Biochemist: This site on a glutaredoxin domain-containing protein from Verrucomicrobiota mixes exposed aromatic rings with carboxylates. How does a nanobody cover the greasy parts without stripping water from charges that it then leaves unpaired?

Target sequence: MNKPILYIKQGCPWCVEALAYFEQKQLQLNVVDVRTDPSKMNDLLEVSGQSKTPTLKNGDFVVADFDLEEFEEALSQNPIEAKKLGF

Starting nanobody: QVQLQESGGGLVQPGGSLRLSCAASGGIFSLSVMSWVRQAPGEGREWVSSIFRLSGRTFYADSVKGRFTIARDNVKNTLYLLMDSLKSDDTAVYYCAKGKKSYGGVDYRHWGQGTQVTVSS

This is the structural model for those sequences.
């Protein structure tokens, strides 16, 4: 199982909030900044079908364009995926 | 059910100070963005300030920077707006609002009833 990928844009307030949340949860992430690495924007489009951040991918599980309340709701609807992330 | 209740408004002279409070209940607020929005008589709503409750990052409208301070108390689930150096242009009803991420900004889904701030000599 590869580490979860968090797609961000540098300076995005929602991304800063997401990073703080995952740090608090002690989740190890591969953080990908699509603003400073345009080749990674194509990856984000391929995995999620859209270009907005923050977006998390863990295997086939994708939560796109989220705030933290939306993220926790996504976990509540997907308890197996929550356990894989350590939640 | 999310409930927001503002208090602390009143009549104050120019140059004075006020502290507004917003008591929050009926939901989870530690993961939310919370905001103060004001509406002057005959005007549309004007965003004033926001705080991201988890990180504590704050943002201010240019019209209030350096004069207003947004703060939180996560234990009491209370949001504050500390207003210094008040001007007549700050006269408005001040609303506390809980926000959700949206394209181009924040979508405010829950509002308090507001508290009146009047700045006059």
């Amino acid at each position: 199982m590869n580490k979860p990928i968090l797609y961000i844009k540098q300076g995005c307030p929602w991304c800063v909030e997401a990073l703080a949340y995952f740090e608090q949860k002690q989740l190890q992430l591969n953080v990908v900044d699509v603003r400073t690495d345009p080749s990674k924007m194509n990856d984000l489009l391929e995995v999620s079908g859209q270009s907005k951040t923050p977006t998390l991918k863990n295997g086939d599980f994708v939560v796109a364009d989220f705030d933290l309340e939306e993220f926790e709701e996504a976990l509540s609807q997907n308890p197996i995926e929550a356990k894989k992330l350590g939640f | 059910q999310v409930q927001l209740q503002e208090s602390g408004g009143g009549l104050v002279q120019p140059g004075g100070s006020l502290r507004l409070s917003c008591a929050a209940s009926g939901g989870i607020f530690s993961l939310s963005v919370m905001s103060w929005v004001r509406q002057a008589p005959g005007e549309g709503r004007e965003w004033v300030s926001s705080i991201f409750r988890l990180s504590g990052r704050t943002f201010y409208a240019d019209s209030v920077k350096g004069r207003f301070t947004i703060a939180r108390d996560n234990v009491k689930n209370t949001l504050y707006l500390l207003m210094d150096s008040l001007k007549s242009d700050d006269t408005a009803v001040y609303y506390c609002a809980k926000g959700k991420k949206s394209y181009g900004g924040v979508d405010y889904r829950h509002w308090g009833q507001g508290t009146q701030v009047t700045v006059s000599s």

Structural biologist: All the structures and binding effects here are computed predictions, not experimental results. Numbering runs sequentially along each chain rather than by an antibody scheme. Each mutant is compared with the working design, the best so far, beginning with the starting nanobody.

Biochemist: Rate F52N+K100F, in CDR2 and CDR3, as a modification to binding.

Structural biologist: The starting nanobody has no reliable placement on the target, so the partners of its F52 and K100 are unknown. Harmful, the prediction says. The mutant is not reliably placed either, and I cannot separate losing a ring at one position from trading a charge for a ring at the other.

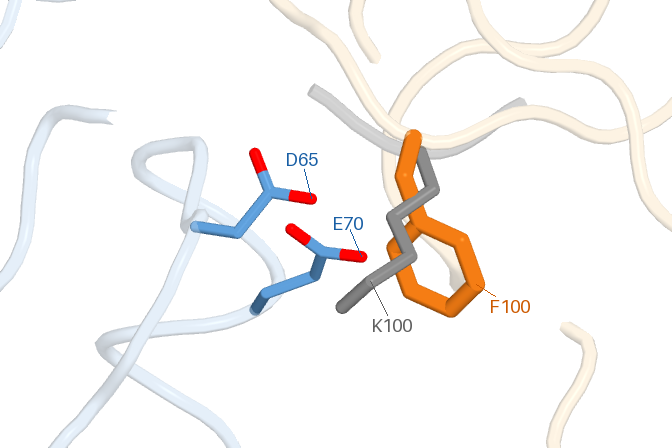
K100F near target D65 and E70, with the old binder laid onto the new pose; the old side chain is gray, the new one orange and target residues blue. Throughout, dashed lines are the polar contacts of just the one model drawn; the text counts only contacts that most of the models share.

Biochemist: How would binding shift if CDR3 took on K101H?

Structural biologist: I cannot assign that lysine any contacts in the starting design. Binding is predicted to weaken. Histidine is shorter and mostly uncharged, which might suit an acidic surface less, but there is no trustworthy pose to check.

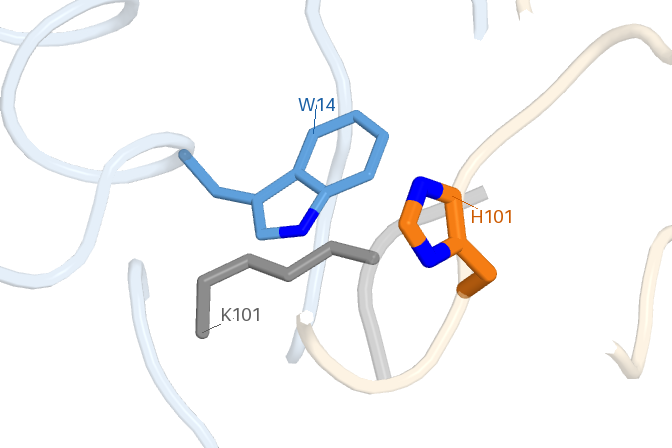
K101H near target W14, with the old binder laid onto the new pose.

Biochemist: Weaker or stronger: the binder with L54K, in CDR2?

Structural biologist: The leucine's partners are also uncertain. Weaker, in the model. The pose remains unresolved, though the result suggests that adding positive charge just anywhere is not enough for this acidic site.

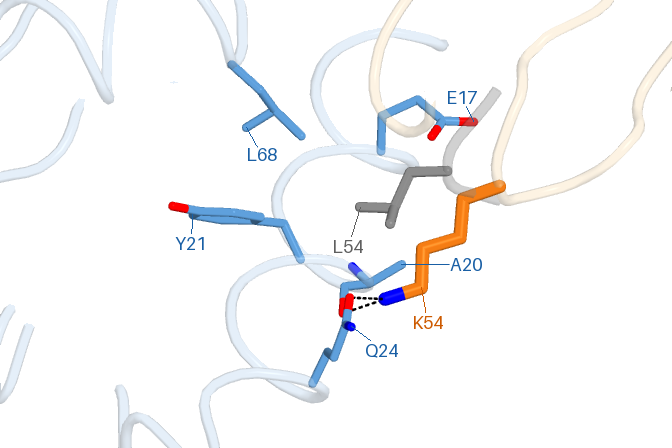
L54K with target E17, A20, Y21, Q24 and L68.

Biochemist: Is V33I+F52Y, in CDR1 and CDR2, bad news for binding?

Structural biologist: Neither original residue has dependable contacts. Yes, it is predicted to be bad news. Both swaps add a little bulk, so crowding is conceivable, but the placement is too doubtful to show it.

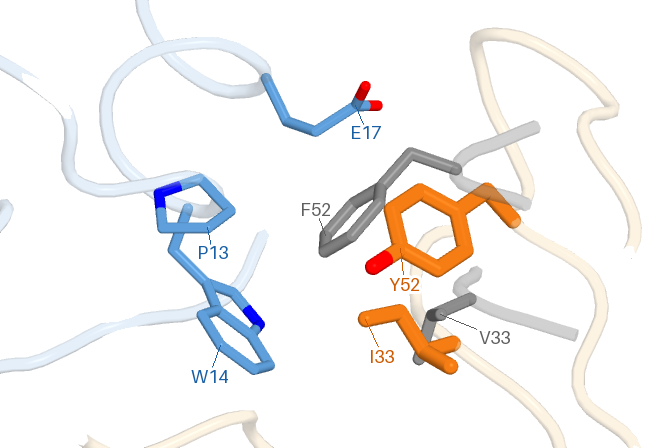
V33I+F52Y with target P13, W14 and E17.

Biochemist: Good or bad for binding: I28Y+K101M, in CDR1 and CDR3?

Structural biologist: Again, I cannot say what the old side chains touch. Bad, by the prediction, and still without a settled pose. Methionine keeps much of lysine's length without its charge, but the larger ring at binder position 28 could equally be responsible.

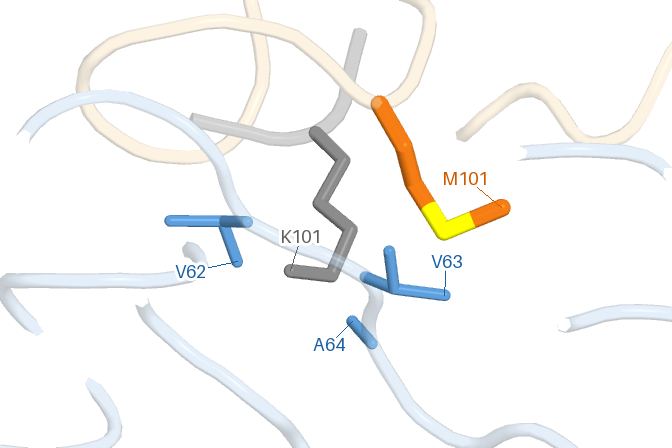
K101M near target V62, V63 and A64, with the old binder laid onto the new pose.

Biochemist: In the model, does F59R+K101R, in CDR2 and CDR3, tighten or loosen the complex?

Structural biologist: The original contacts are undefined here too. It loosens the modelled complex. Binder position 101 stays positive while 59 trades a ring for a charge, and no reliable structure tells me which swap matters. The starting nanobody remains the working design.

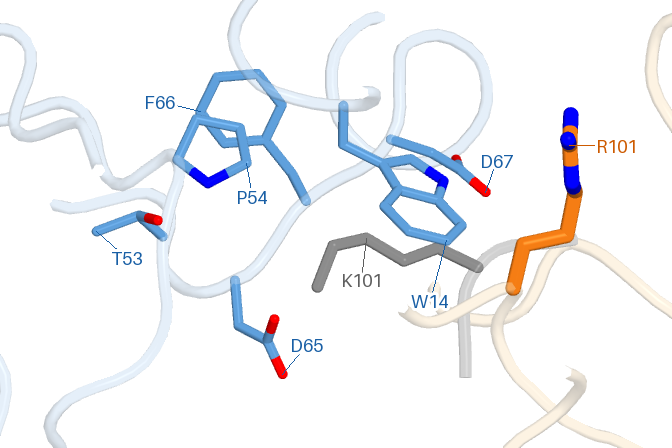
K101R with target W14, T53, P54, D65, F66 and D67.

Biochemist: How do you rate D107E, in CDR3?

Structural biologist: The aspartate has no assignable partner. Beneficial, most likely, according to the model. The binder now has a credible pose, yet its E107 makes no lasting contact with the target, so contacts do not explain the gain. D107E enters the working design.

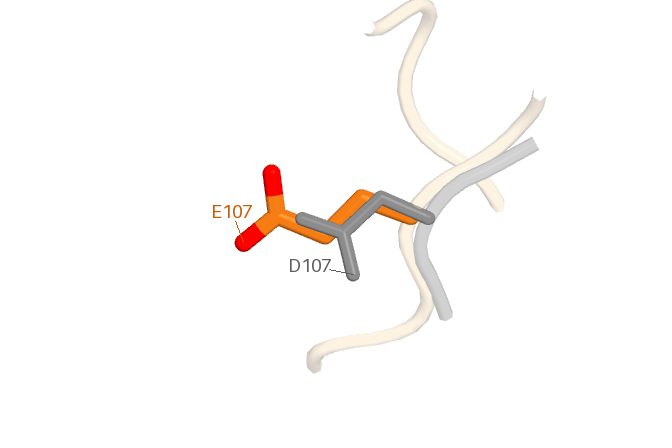
D107E, with no target residue close enough to be drawn.

Biochemist: How would binding shift with R53G+Y103D?

Structural biologist: In CDR2, R53 hydrogen-bonds through its backbone to target E17, while Y103 in CDR3 rests against target K52. Binding is predicted to strengthen greatly, and both swaps are kept. G53 preserves the backbone bond, and D103 forms a salt bridge with target K52. That pairing plausibly outweighs its closeness to the like-charged target D65 and a lost hydrogen bond from binder S32 to target E69, though removing the arginine may also contribute.

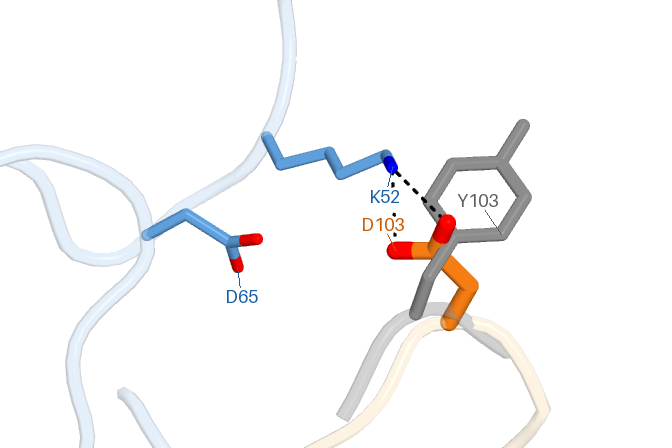
Y103D with target K52 and D65.

Biochemist: Weaker or stronger with I28L+K100D?

Structural biologist: Binder I28 only grazes target E69 and E72, and K100 makes a salt bridge with target E70. Much weaker, as computed. L28 gains packing and a backbone hydrogen bond with target E69, but D100 loses the bridge and sits near target D67 and E69. Other contacts rearrange, with binder L31 leaving target Y21 and G53 losing its bond to target E17. Charge repulsion is my leading explanation, although the swaps are not separated.

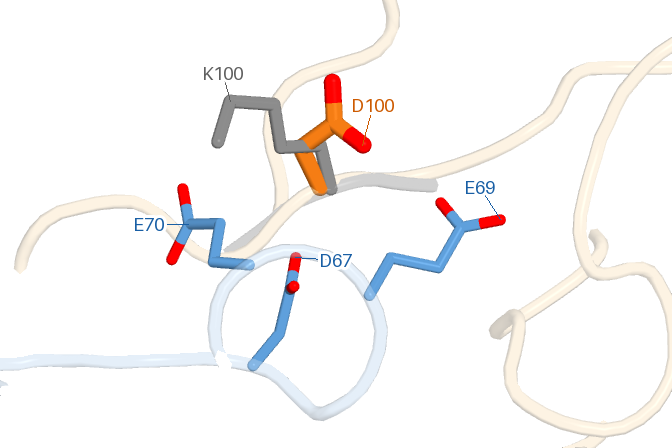
K100D with target D67, E69 and E70.

Biochemist: Is G53W bad news for binding?

Structural biologist: The glycine holds target E17 through its backbone. No, the prediction is neither good nor bad, so glycine stays. Tryptophan merely brushes E17, binder S32 regains its bond to target E69, and binder L54 exchanges target L68 for A20. Those gains and losses may roughly cancel.

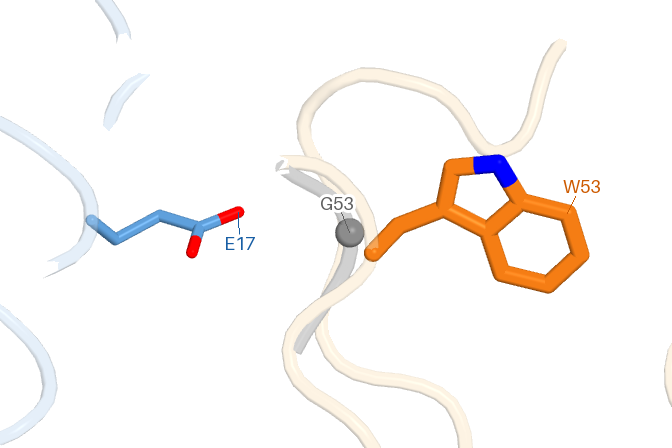
G53W with target E17.

Biochemist: Good or bad for binding: L54V?

Structural biologist: This CDR2 leucine lies against target E17, Y21 and L68, with a backbone hydrogen bond to E17. Good, in the model, and valine joins the working design. It retains those contacts and adds target A20, while binder L31 settles against target E69. The shorter, branched side chain seems to fit this largely nonpolar patch between helices more snugly.

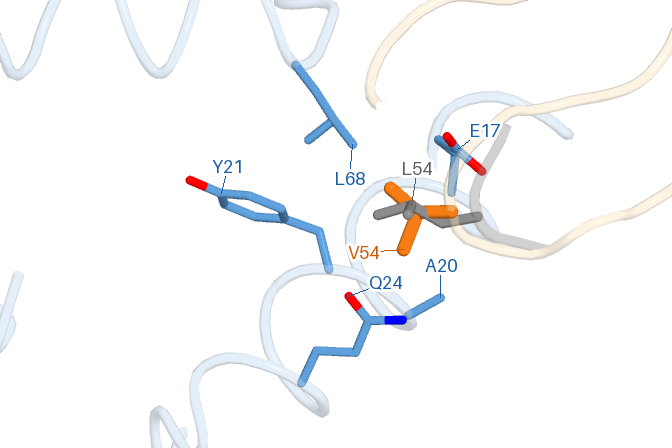
L54V with target E17, A20, Y21, Q24 and L68.

Biochemist: Does V106I tighten or loosen the modelled complex?

Structural biologist: V106, in CDR3, only skims target W14. Neither; the modelled complex is about as stable, and valine stays. Isoleucine makes the same marginal contact, so its extra carbon probably buries little. Some added packing between binder D103 and target K52 brings no clear benefit.

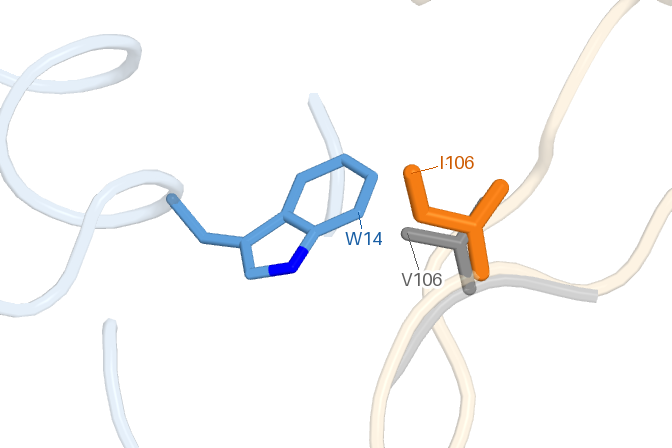
V106I with target W14.

Biochemist: Rate F52Y+K98T for binding.

Structural biologist: Binder F52 sits against target P13, W14 and E17, and K98 in CDR3 forms a salt bridge with target E69. Very harmful, by the prediction. Tyrosine keeps the same neighbours, but T98 has no stable contact, and a new backbone bond from binder G105 to target W14 does not compensate. The lost bridge is a likely cause. However, F52Y also appears in an earlier losing pair, so its hydroxyl may carry a cost.

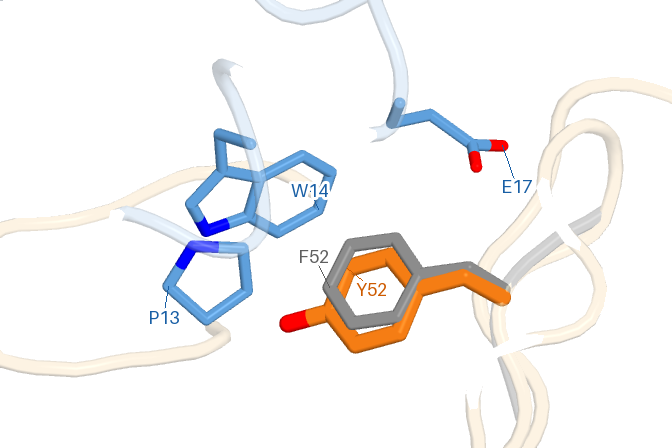
F52Y with target P13, W14 and E17.

Biochemist: How would binding shift if the binder took on K101V?

Structural biologist: In the working design, K101 lies along target W14 and D67, bridges to D65, and hydrogen-bonds to the backbone of target T53, while its own backbone bonds to D67. Binding is expected to weaken sharply. Valine keeps only the W14 packing. Binder K100 picks up target D65, but binder D103 loses its bridge to target K52 and V33 comes off W14. Lysine apparently suits this spot because its hydrocarbon stem covers the ring while its charged tip reaches polar partners.

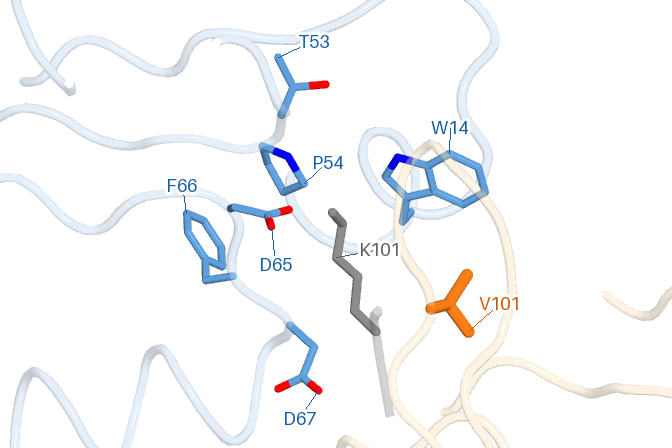
K101V with target W14, T53, P54, D65, F66 and D67.

Biochemist: Weaker or stronger: the binder with F52M+G53N?

Structural biologist: F52 covers target P13, W14 and E17, and G53 makes its backbone bond to E17. Far weaker, in the prediction. The new residues keep the same partners, so the contacts do not explain it. Flexible methionine may replace a flat ring poorly, and the tolerance of tryptophan at binder position 53 points that way, but it does not clear asparagine.

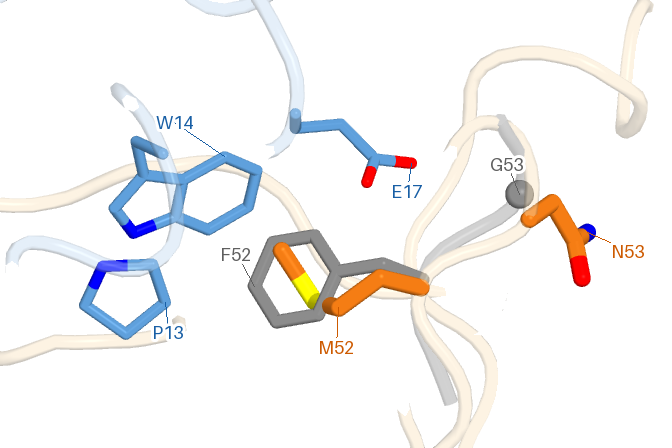
F52M+G53N with target P13, W14 and E17.

Biochemist: Would I28N+R57S be bad news for binding?

Structural biologist: I28 in CDR1 has only glancing contact with target E69 and E72, and R57 in CDR2 leans on target V16. No, it is predicted to be good news, and both swaps are carried forward. N28 packs against target E69 and makes a backbone hydrogen bond to it. S57 hardly reaches V16, which binder S55 now covers. Either change could help, especially as leucine at 28 makes the same contacts in a losing pair.

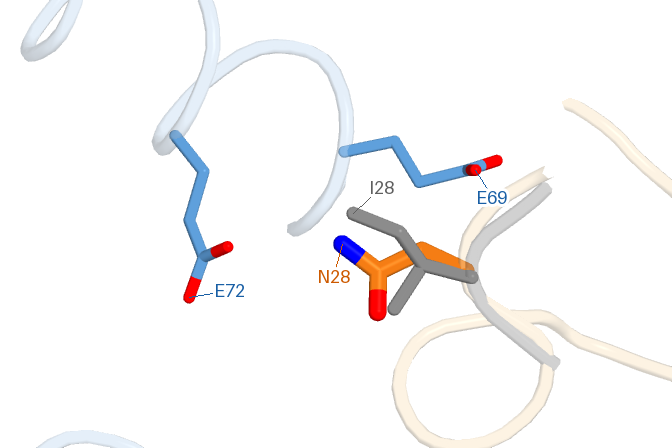
I28N with target E69 and E72.

Biochemist: Good or bad for binding: V33P?

Structural biologist: This CDR1 valine rests on target W14. Neither good nor bad, as modelled, so the working design keeps it. Proline maintains that contact, binder V106 also closes onto W14, and binder S32 bonds to target E69. Another compact nonpolar residue seems able to do the same job.

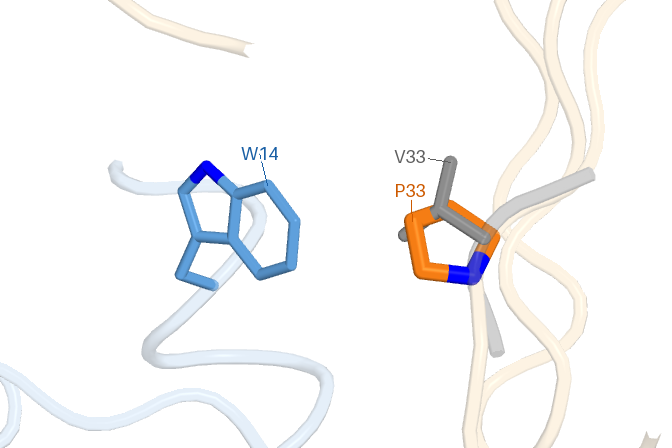
V33P with target W14.

Biochemist: In the model, does S32I+V33G tighten or loosen the complex?

Structural biologist: In CDR1, S32 scarcely meets target E69, while V33 lies on target W14. It loosens the modelled complex greatly. I32 stays marginal, G33 loses steady contact, and binder L31 slips off target E69. Uncovering W14 is a plausible cause, though a floppier loop or a greasy residue beside a carboxylate could contribute.

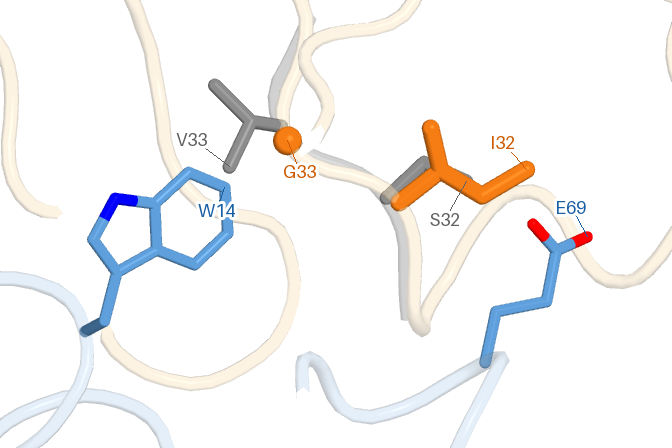
S32I+V33G with target W14 and E69.

Biochemist: Which design comes out best overall?

Structural biologist: The one carrying I28N+R53G+L54V+R57S+Y103D+D107E. It is predicted to bind far better than the starting nanobody, and its interface is modelled with confidence.

Final sequence: QVQLQESGGGLVQPGGSLRLSCAASGGNFSLSVMSWVRQAPGEGREWVSSIFGVSGSTFYADSVKGRFTIARDNVKNTLYLLMDSLKSDDTAVYYCAKGKKSDGGVEYRHWGQGTQVTVSS

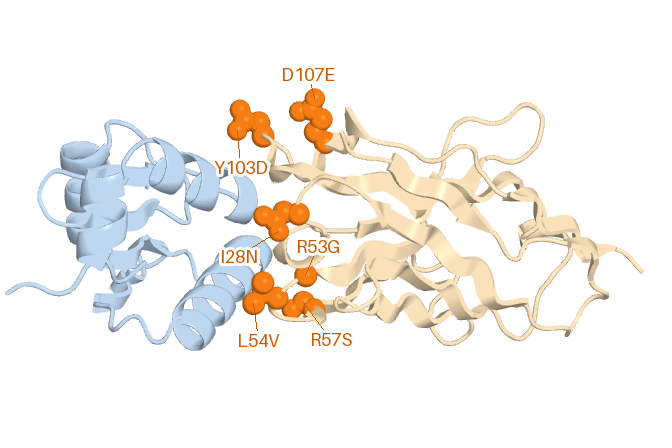
The whole final complex, with the target pale blue, the binder pale orange and the side chains that differ from the start as orange spheres.

Biochemist: So what does this target want from a binder?

Structural biologist: The predictions favor a nonpolar centre with individually matched charges around it. Binder F52 and V33 cover target W14, with F52 and F59 against target P13. Phenylalanine looks the safest choice at 52, and valine or proline serves at 33. Binder L31 and a compact V54 cover the patch around target Y21 and L68.

The binder's backbone from 53 to 55, helped by the S55 side chain, hydrogen-bonds to target E17, and N28 makes a backbone bond to target E69. In CDR3, the models favor long, positive side chains: K98 for target E69, K100 for E70, and K101 for D65, with K101 best supported by single swaps. Target K52 takes the opposite charge, supplied by binder D103. Glutamate at binder 107 is also favored, for no reason visible in the contacts.

The predictions argue against shortening or neutralizing K101 and against lysine at binder position 54. Less certainly, because the evidence comes from paired swaps, they disfavor an acid at 100, losing K98, replacing F52, or cutting position 33 down to glycine. Extra bulk at binder 53 or 106 brings no predicted gain.